# A minibinder at the surface of CheD

Our target was the probable chemoreceptor glutamine deamidase CheD from Opitutus sp. ER46: MGAPLQPPTRTNRPPHNHLFFVGVADLRCSNAPSGVISTLGLGSCLGITAYDAITRTGGLLHAMLPDSNKHHSPNPHPPMYLDLGVPALLAAMRAAGAEPRRLEFKIFGGAQILDSSEYFSIGRQNIEMMKQLVLRHNLRVSGWDVAGQVNRSIELYLDTGRVLLRLPARQHEWV

We began with this 66-residue minibinder: MIDFSKFSPEFQEALKSAKEFVKKYKGDSEATLIVKENIASLIDIPEEGEELLDNFSDELDKIIKS

Co-folded model of the target and the binder:
Amino acid sequence: MGAPLQPPTRTNRPPHNHLFFVGVADLRCSNAPSGVISTLGLGSCLGITAYDAITRTGGLLHAMLPDSNKHHSPNPHPPMYLDLGVPALLAAMRAAGAEPRRLEFKIFGGAQILDSSEYFSIGRQNIEMMKQLVLRHNLRVSGWDVAGQVNRSIELYLDTGRVLLRLPARQHEWV
Amino acid sequence: MIDFSKFSPEFQEALKSAKEFVKKYKGDSEATLIVKENIASLIDIPEEGEELLDNFSDELDKIIKS
Repeated sequence: MGAPLQPPTRTNRPPHNHLFFVGVADLRCSNAPSGVISTLGLGSCLGITAYDAITRTGGLLHAMLPDSNKHHSPNPHPPMYLDLGVPALLAAMRAAGAEPRRLEFKIFGGAQILDSSEYFSIGRQNIEMMKQLVLRHNLRVSGWDVAGQVNRSIELYLDTGRVLLRLPARQHEWV
Repeated sequence: MIDFSKFSPEFQEALKSAKEFVKKYKGDSEATLIVKENIASLIDIPEEGEELLDNFSDELDKIIKS
């Protein structure tokens, strides 16, 4: 059962001034050489990466909820919601010099971590909204690691566009 | 009181981001639950956090609620 585990390490990470952290309900874009954009603790939230291999521009969105219209905020914070956050990520990538037609997307999260009957389906709702957004915006998706009951953390490496996916029990894989 | 200063820089940023979010969206129960879920998952990631697992949830709740 409890197999011996190597802890996930931060080997080969750039110095701190090249590591860009994205918190809940936030997004970040960068083309910094040897840069890494990361977010931690994707339970029911989605982590969405976008990458332009020609300009080596990448972005990461950590969205919490599927639909801003169901929250009735007069001034919604776009990265908090998928329906507003995905267009905001696209706009931020374009502003950073990426070509929208070259963008490659990878989607992570949407798990059921906490046993709460009030919010049981948030992860599933996020996944369903993201599927709709992929179609609506004609997004080219090359990675899709969603659902389940495990938390995820991700690191987007700007030199390559690869994403390191960190899982519980110190497991990890490249996507 | 747990000294989080010895945790990874990414953990520090994640915790800081979560605390700032909870302050900004105080009273939004759905958003707060999701942030609590995010913080709870941090226990599984930082290598240093494994030493504190027994009391980690309680200390984290205190920090988030402050």

The binder laid two helices across a site made largely of loops. Its first helix met the target's L19, F21, V24 and M80, while its second ran from the target's M64, L65 and I122 along the loop from L40 to S44, and on to N151. Every structure and binding outcome I describe was computed, and none was measured.

Each variant was built on the best design so far, the incumbent, and compared with it. All the changes were in the binder.

## The second helix and its surroundings

Let's start with I34V. The isoleucine sat in the second helix, against the target's M64, L65 and I122. For this variant, the interface was predicted to bind about as well as before, so the starting design stayed. Valine kept M64 and I122 but lost L65, while the binder's E30 gained contact with the target's H71. This greasy patch apparently tolerated a slightly smaller side chain.

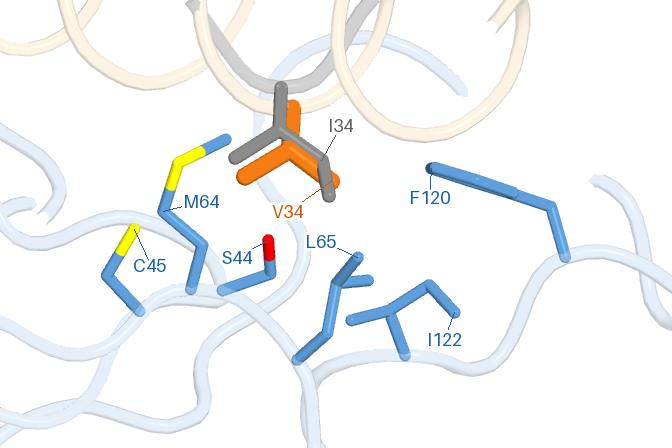
I34V near the target's M64, L65 and I122, with the old side chain gray, the new one orange and target residues blue. Only one of the repeated predictions is pictured each time, with dashes for its possible hydrogen bonds; the description keeps to bonds found in a majority of the models.

Next came E13D with E30R. E13, in the first helix, had rested on the target's F21, and E30, in the second, on its Y119. This variant was a weaker predicted binder than the incumbent. The model could not place it reliably, so we have no contacts to tell us whether the shortened acid or the reversed charge was responsible.

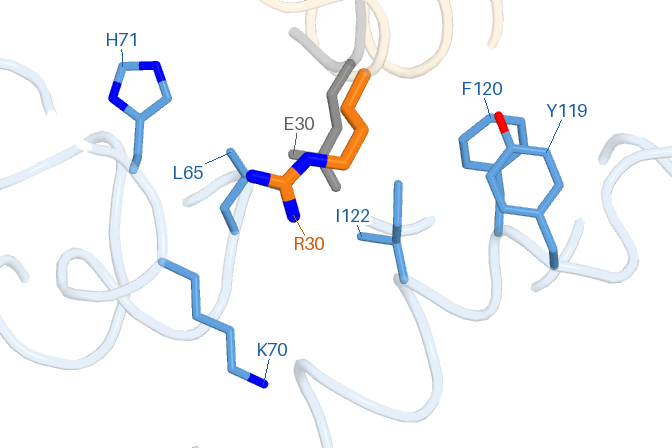
E30R with the target's K70, H71 and Y119.

Now take E37G. This second-helix glutamate lay against the target's G43, S44, I113 and L114, and hydrogen-bonded to both the side chain and backbone of S44. According to the model, E37G likely diminished binding. No dependable pose emerged. Glycine has no side chain to make those contacts and also tends to loosen helices, so either effect could have mattered.

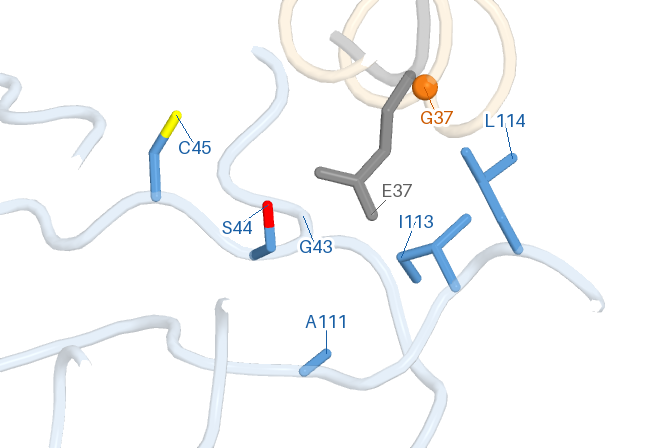
E37G beside the target's G43, S44, I113 and L114.

Then we had D28R, E30I, I34Y and V35I together. D28, in the loop between the helices, had hydrogen-bonded to the target's H71. E30 touched the target's Y119, I34 occupied the patch around M64, and V35 grazed V24 and M64. Following these changes, predicted binding was reduced, and the binder's placement became uncertain. Tyrosine may have crowded the patch, or losing the H71 bond may have hurt, but we cannot separate the causes.

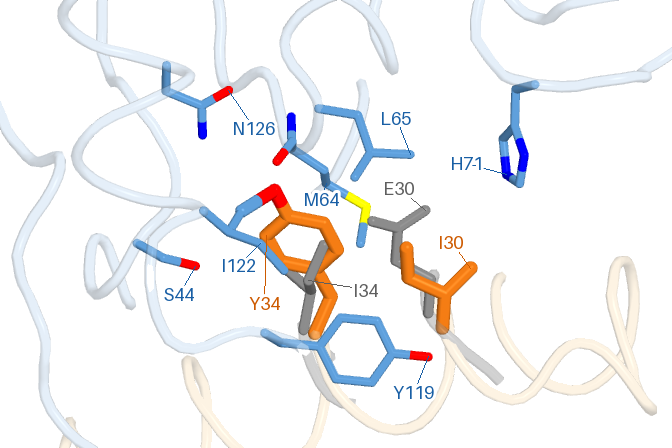
I34Y and E30I among the target's M64, L65, Y119 and I122.

Further along were E37D, L42V, D44E and E47R. On the target, E37 had held S44, L42 had leaned on L40, and D44 had hydrogen-bonded to N151. E47, just past the helix, only brushed the target's P8, T9 and R170. Once these were introduced, the modelled interaction weakened, again without a trustworthy pose. Aspartate and valine are both shorter than the residues they replaced and may have fallen short of their partners, though neither was tested alone.

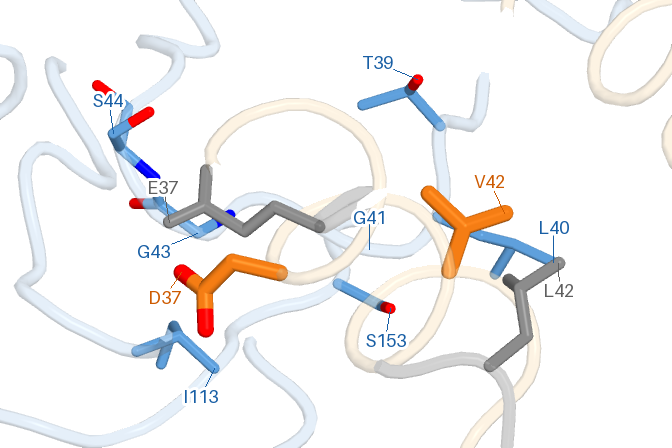
E37D and L42V near the target's L40, G43 and S44, with the variant laid onto the earlier design's pose.

Another variant paired E30G with E50K. E30 touched the target's Y119, while E50, in the third helix, had no regular partner on the target. By the prediction, this one probably bound less strongly. It had no well-defined position, and a glycine unsettling the second helix is only one possible explanation.

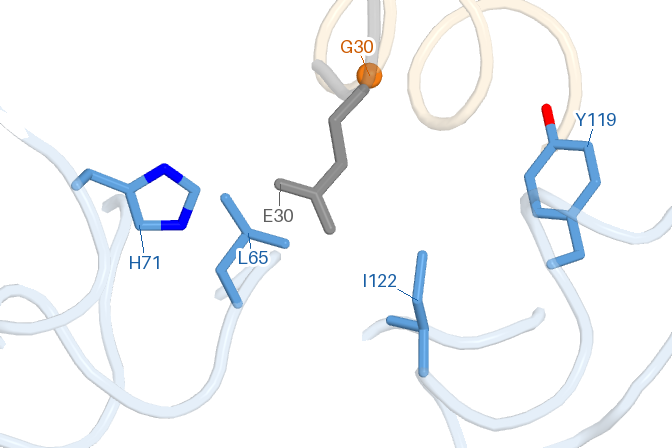
E30G near the target's H71 and Y119.

What about E30Q alone, replacing that acid beside the target's Y119 with an amide? For this variant, the computed interface bound much as before, and we still kept the starting design. Glutamine lay against the target's L65 and I122 and hydrogen-bonded to H71. That suggests the negative charge here was dispensable, at least with length and polarity preserved.

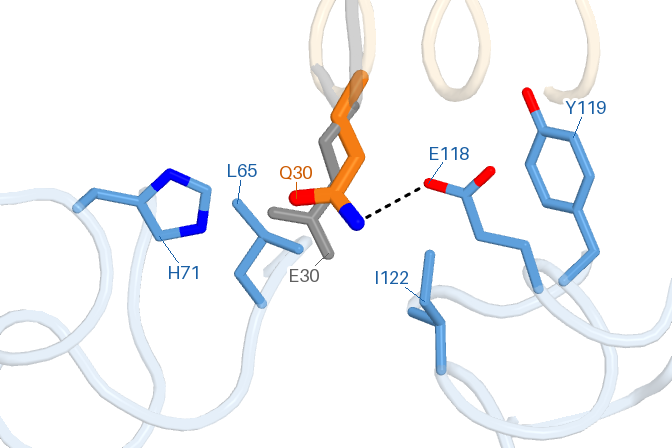
E30Q with the target's L65, H71, Y119 and I122.

## The first helix and the far end of the second

Consider E13R with I45Q. E13 rested on the target's F21, and I45, at the end of the second helix, scarcely reached its L40. This variant was a far stronger predicted binder than the incumbent, and both changes were carried forward. Arginine still lay on the target's F21, while glutamine made no consistent contact. A guanidinium group can interact favorably with an aromatic ring, and glutamine may suit an exposed position better than isoleucine. But the contacts alone do not explain the size of the gain or say which change earned it.

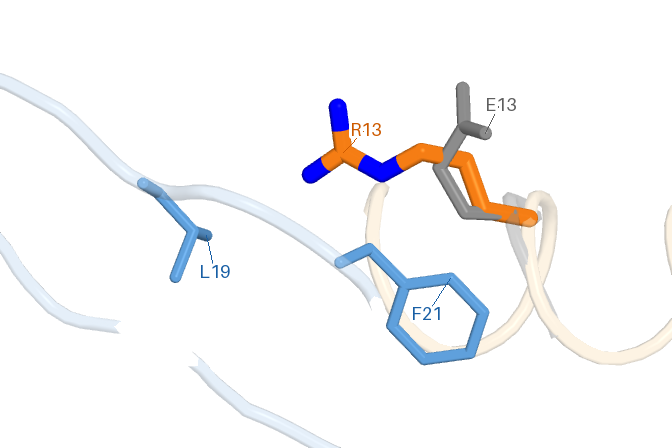
E13R beside the target's L19 and F21.

Next door to Q45 came P46E, at a loop proline with no lasting target contact. From what the model said, P46E likely enhanced binding, and it joined the incumbent. The glutamate formed a salt bridge with the target's R10. Elsewhere, the binder's S17 gained a hydrogen bond to the backbone of the target's V24, and V35 settled against V24 and M64, although E37 lost its hold on G43 and the S44 backbone. The charge pair plausibly helped, as might freeing the loop from proline.

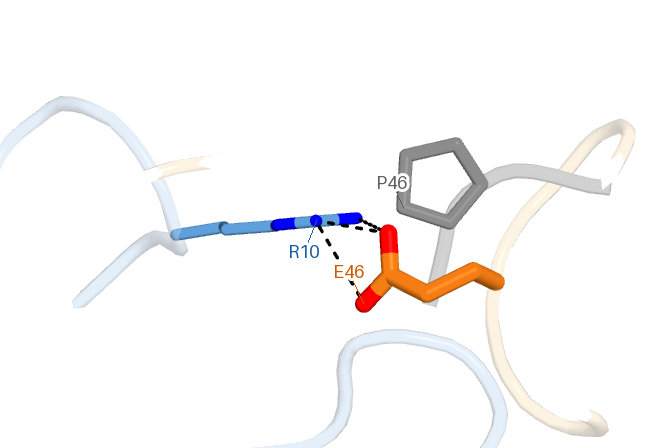
P46E with the target's R10.

We then saw R13W with V35M. The binder's R13 lay on the target's F21, and V35 on its V24 and M64. Following these changes, predicted binding was essentially unaltered, so neither was kept. Tryptophan spread across the target's F21, V22 and G23, but methionine retained only V24, and the binder's S17 lost its hydrogen bond. Gains and losses may simply have cancelled.

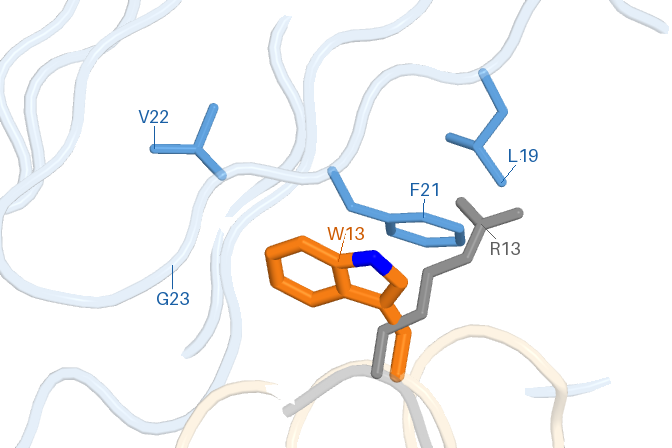
R13W alongside the target's F21, V22 and G23.

## Across both helices and the loops

Now picture A14L, S17H, L33F and N38Y together. In the first helix, A14 fitted against the target's F21 and L40, and S17 bonded to the V24 backbone. In the second, L33 by now had no steady partner, while N38 hydrogen-bonded to the target's L42 backbone, S44 and N151. Once these went in, the modelled interaction weakened sharply.

The binder shifted. Leucine kept only L40, histidine preserved the V24 bond, and phenylalanine reached the target's L114, S116, Y119 and I122. Tyrosine lay against the target's V24, G41 and H62 without the asparagine's hydrogen bonds. I suspect the added bulk disturbed a close polar fit, though no single change can be blamed.

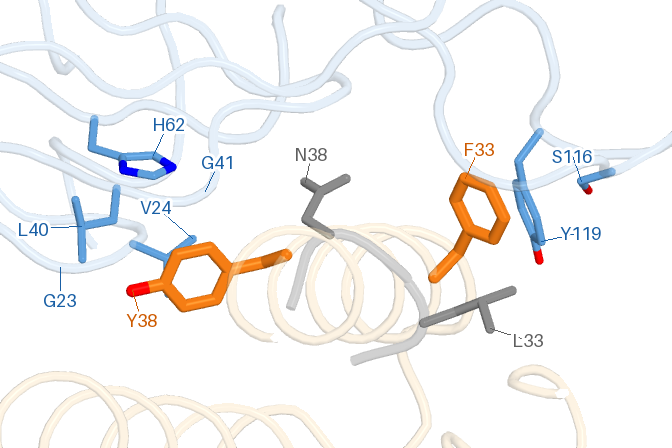
N38Y and L33F with the target's V24, G41, H62 and Y119.

Then came F11R and L33K. F11, in the first helix, just grazed the target's L40, and L33 had no regular contact. The model suggested that this variant probably bound far less strongly. Arginine likewise only skimmed L40, and lysine found no partner, so their contacts explain little. Perhaps the phenylalanine had supported the binder's own core, where a charge would be costly.

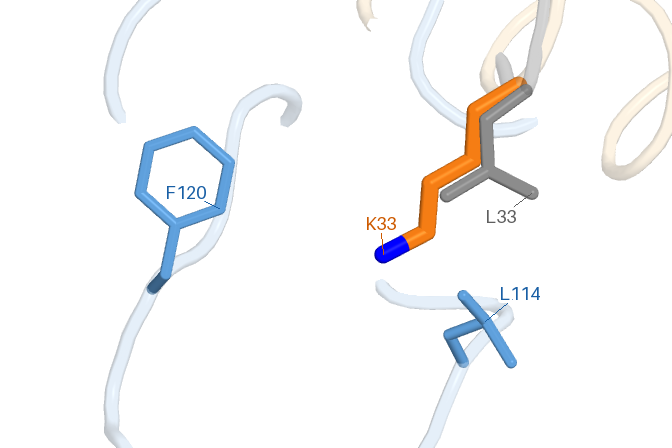
L33K near the target's L114 and F120.

L33K appeared again with F4Y, G27K and S57L. F4 and G27 sat in loops and S57 in the third helix, and none of the four consistently touched the target. For this variant, the interface was predicted to bind better, and all four changes entered the incumbent. The new side chains made no steady contacts either, leaving the gain unexplained. Lysine 33 was evidently tolerable here, which points toward F11R as the likelier cause of the previous loss.

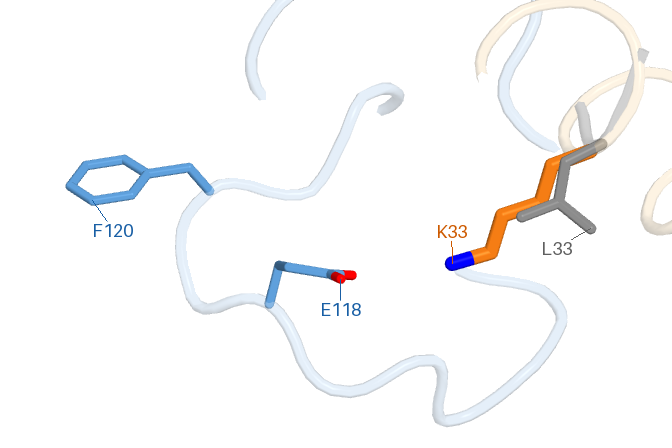
L33K near the target's E118 and F120.

Take F7M, F21L, Q45A and E47Y. F7, in the opening loop, had no steady target contact, but the binder's F21, in the first helix, covered the target's V24, A25, M64 and M80. By this stage Q45 rested on the target's P168, and E47 formed a salt bridge with R170. This variant was a far weaker predicted binder than the incumbent.

The pose moved, and leucine touched the target's H77 instead of the hydrophobic patch. Alanine barely reached the target's G41, and neither methionine nor tyrosine found a partner. Losing both the aromatic packing and the salt bridge is a plausible reason.

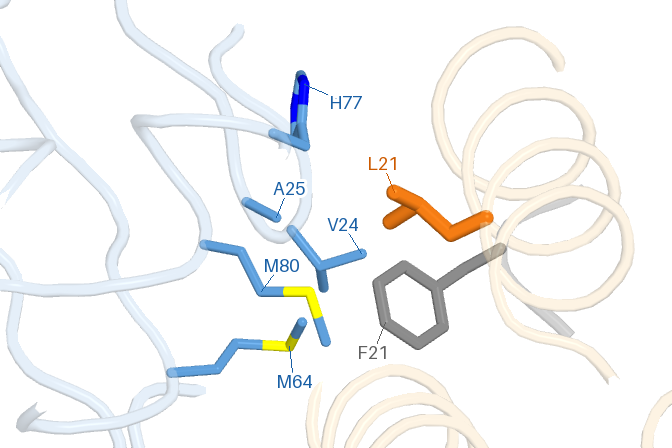
F21L with the target's V24, A25, M64, H77 and M80.

Now consider R13E, S17K, D28K and N38Y. On the target, the old residues had respectively engaged F21, the V24 backbone, H71, and the L42 and S44 backbone. According to the model, this combination likely diminished binding greatly. The binder shifted, E13 and K28 had no steady partners, and K17 kept the V24 bond. Y38 lay against the target's V24 and M64, again without the hydrogen bonds. Both N38Y variants fared badly, which casts suspicion on it, though it never appeared alone.

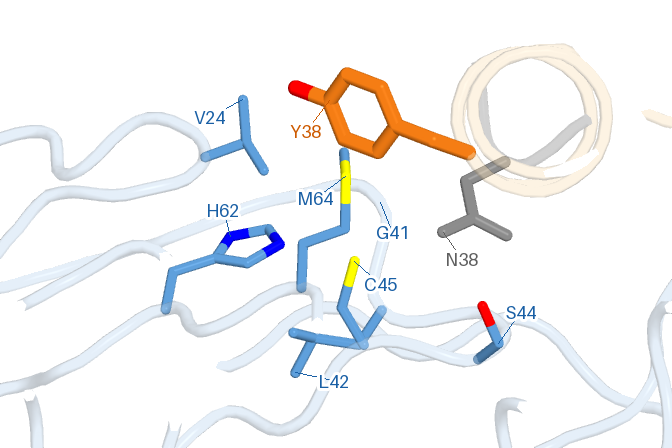
N38Y among the target's V24, L42, S44 and M64.

## What CheD wants from a binder

The best design overall carried F4Y, E13R, G27K, L33K, I45Q, P46E and S57L. It had a confidently modelled interface and was predicted to bind far better than the start.

Its sequence was: MIDYSKFSPEFQRALKSAKEFVKKYKKDSEATKIVKENIASLIDQEEEGEELLDNFLDELDKIIKS

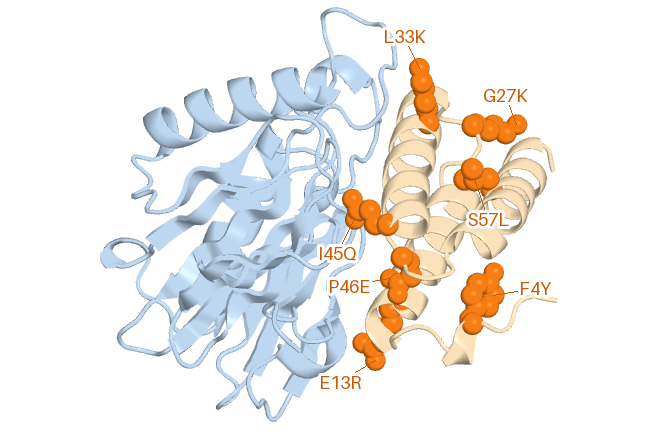
The final complex, with the target pale blue, the binder pale orange and side chains that differ from the start as orange spheres.

The predictions favored a hydrophobic anchor, with the binder's F21 over the target's V24, A25, M64 and M80, and isoleucine or valine at 34 beside M64 and I122. They favored a long or flat side chain at 13 against the target's F21: arginine was kept, and tryptophan seemed tolerated. The small A14 and the hydrophobic L42 sat against the target's L40.

Around that packing, they favored polar partners: N38 for the backbone of the target's L42 and S44, S17 for the V24 backbone, D28 for H71, and glutamate at 37 beside L114. Acids at 10 and 47 paired with the target's R13 and R170. Glutamate at 46 also helped in the model, although its bridge to the target's R10 was not among the final contacts.

The clearest thing to avoid was glycine at 37. With less certainty, because these changes came in groups, the predictions also argued against tyrosine at 38, a smaller residue at 21, a charge at 11, and positive charge at 28.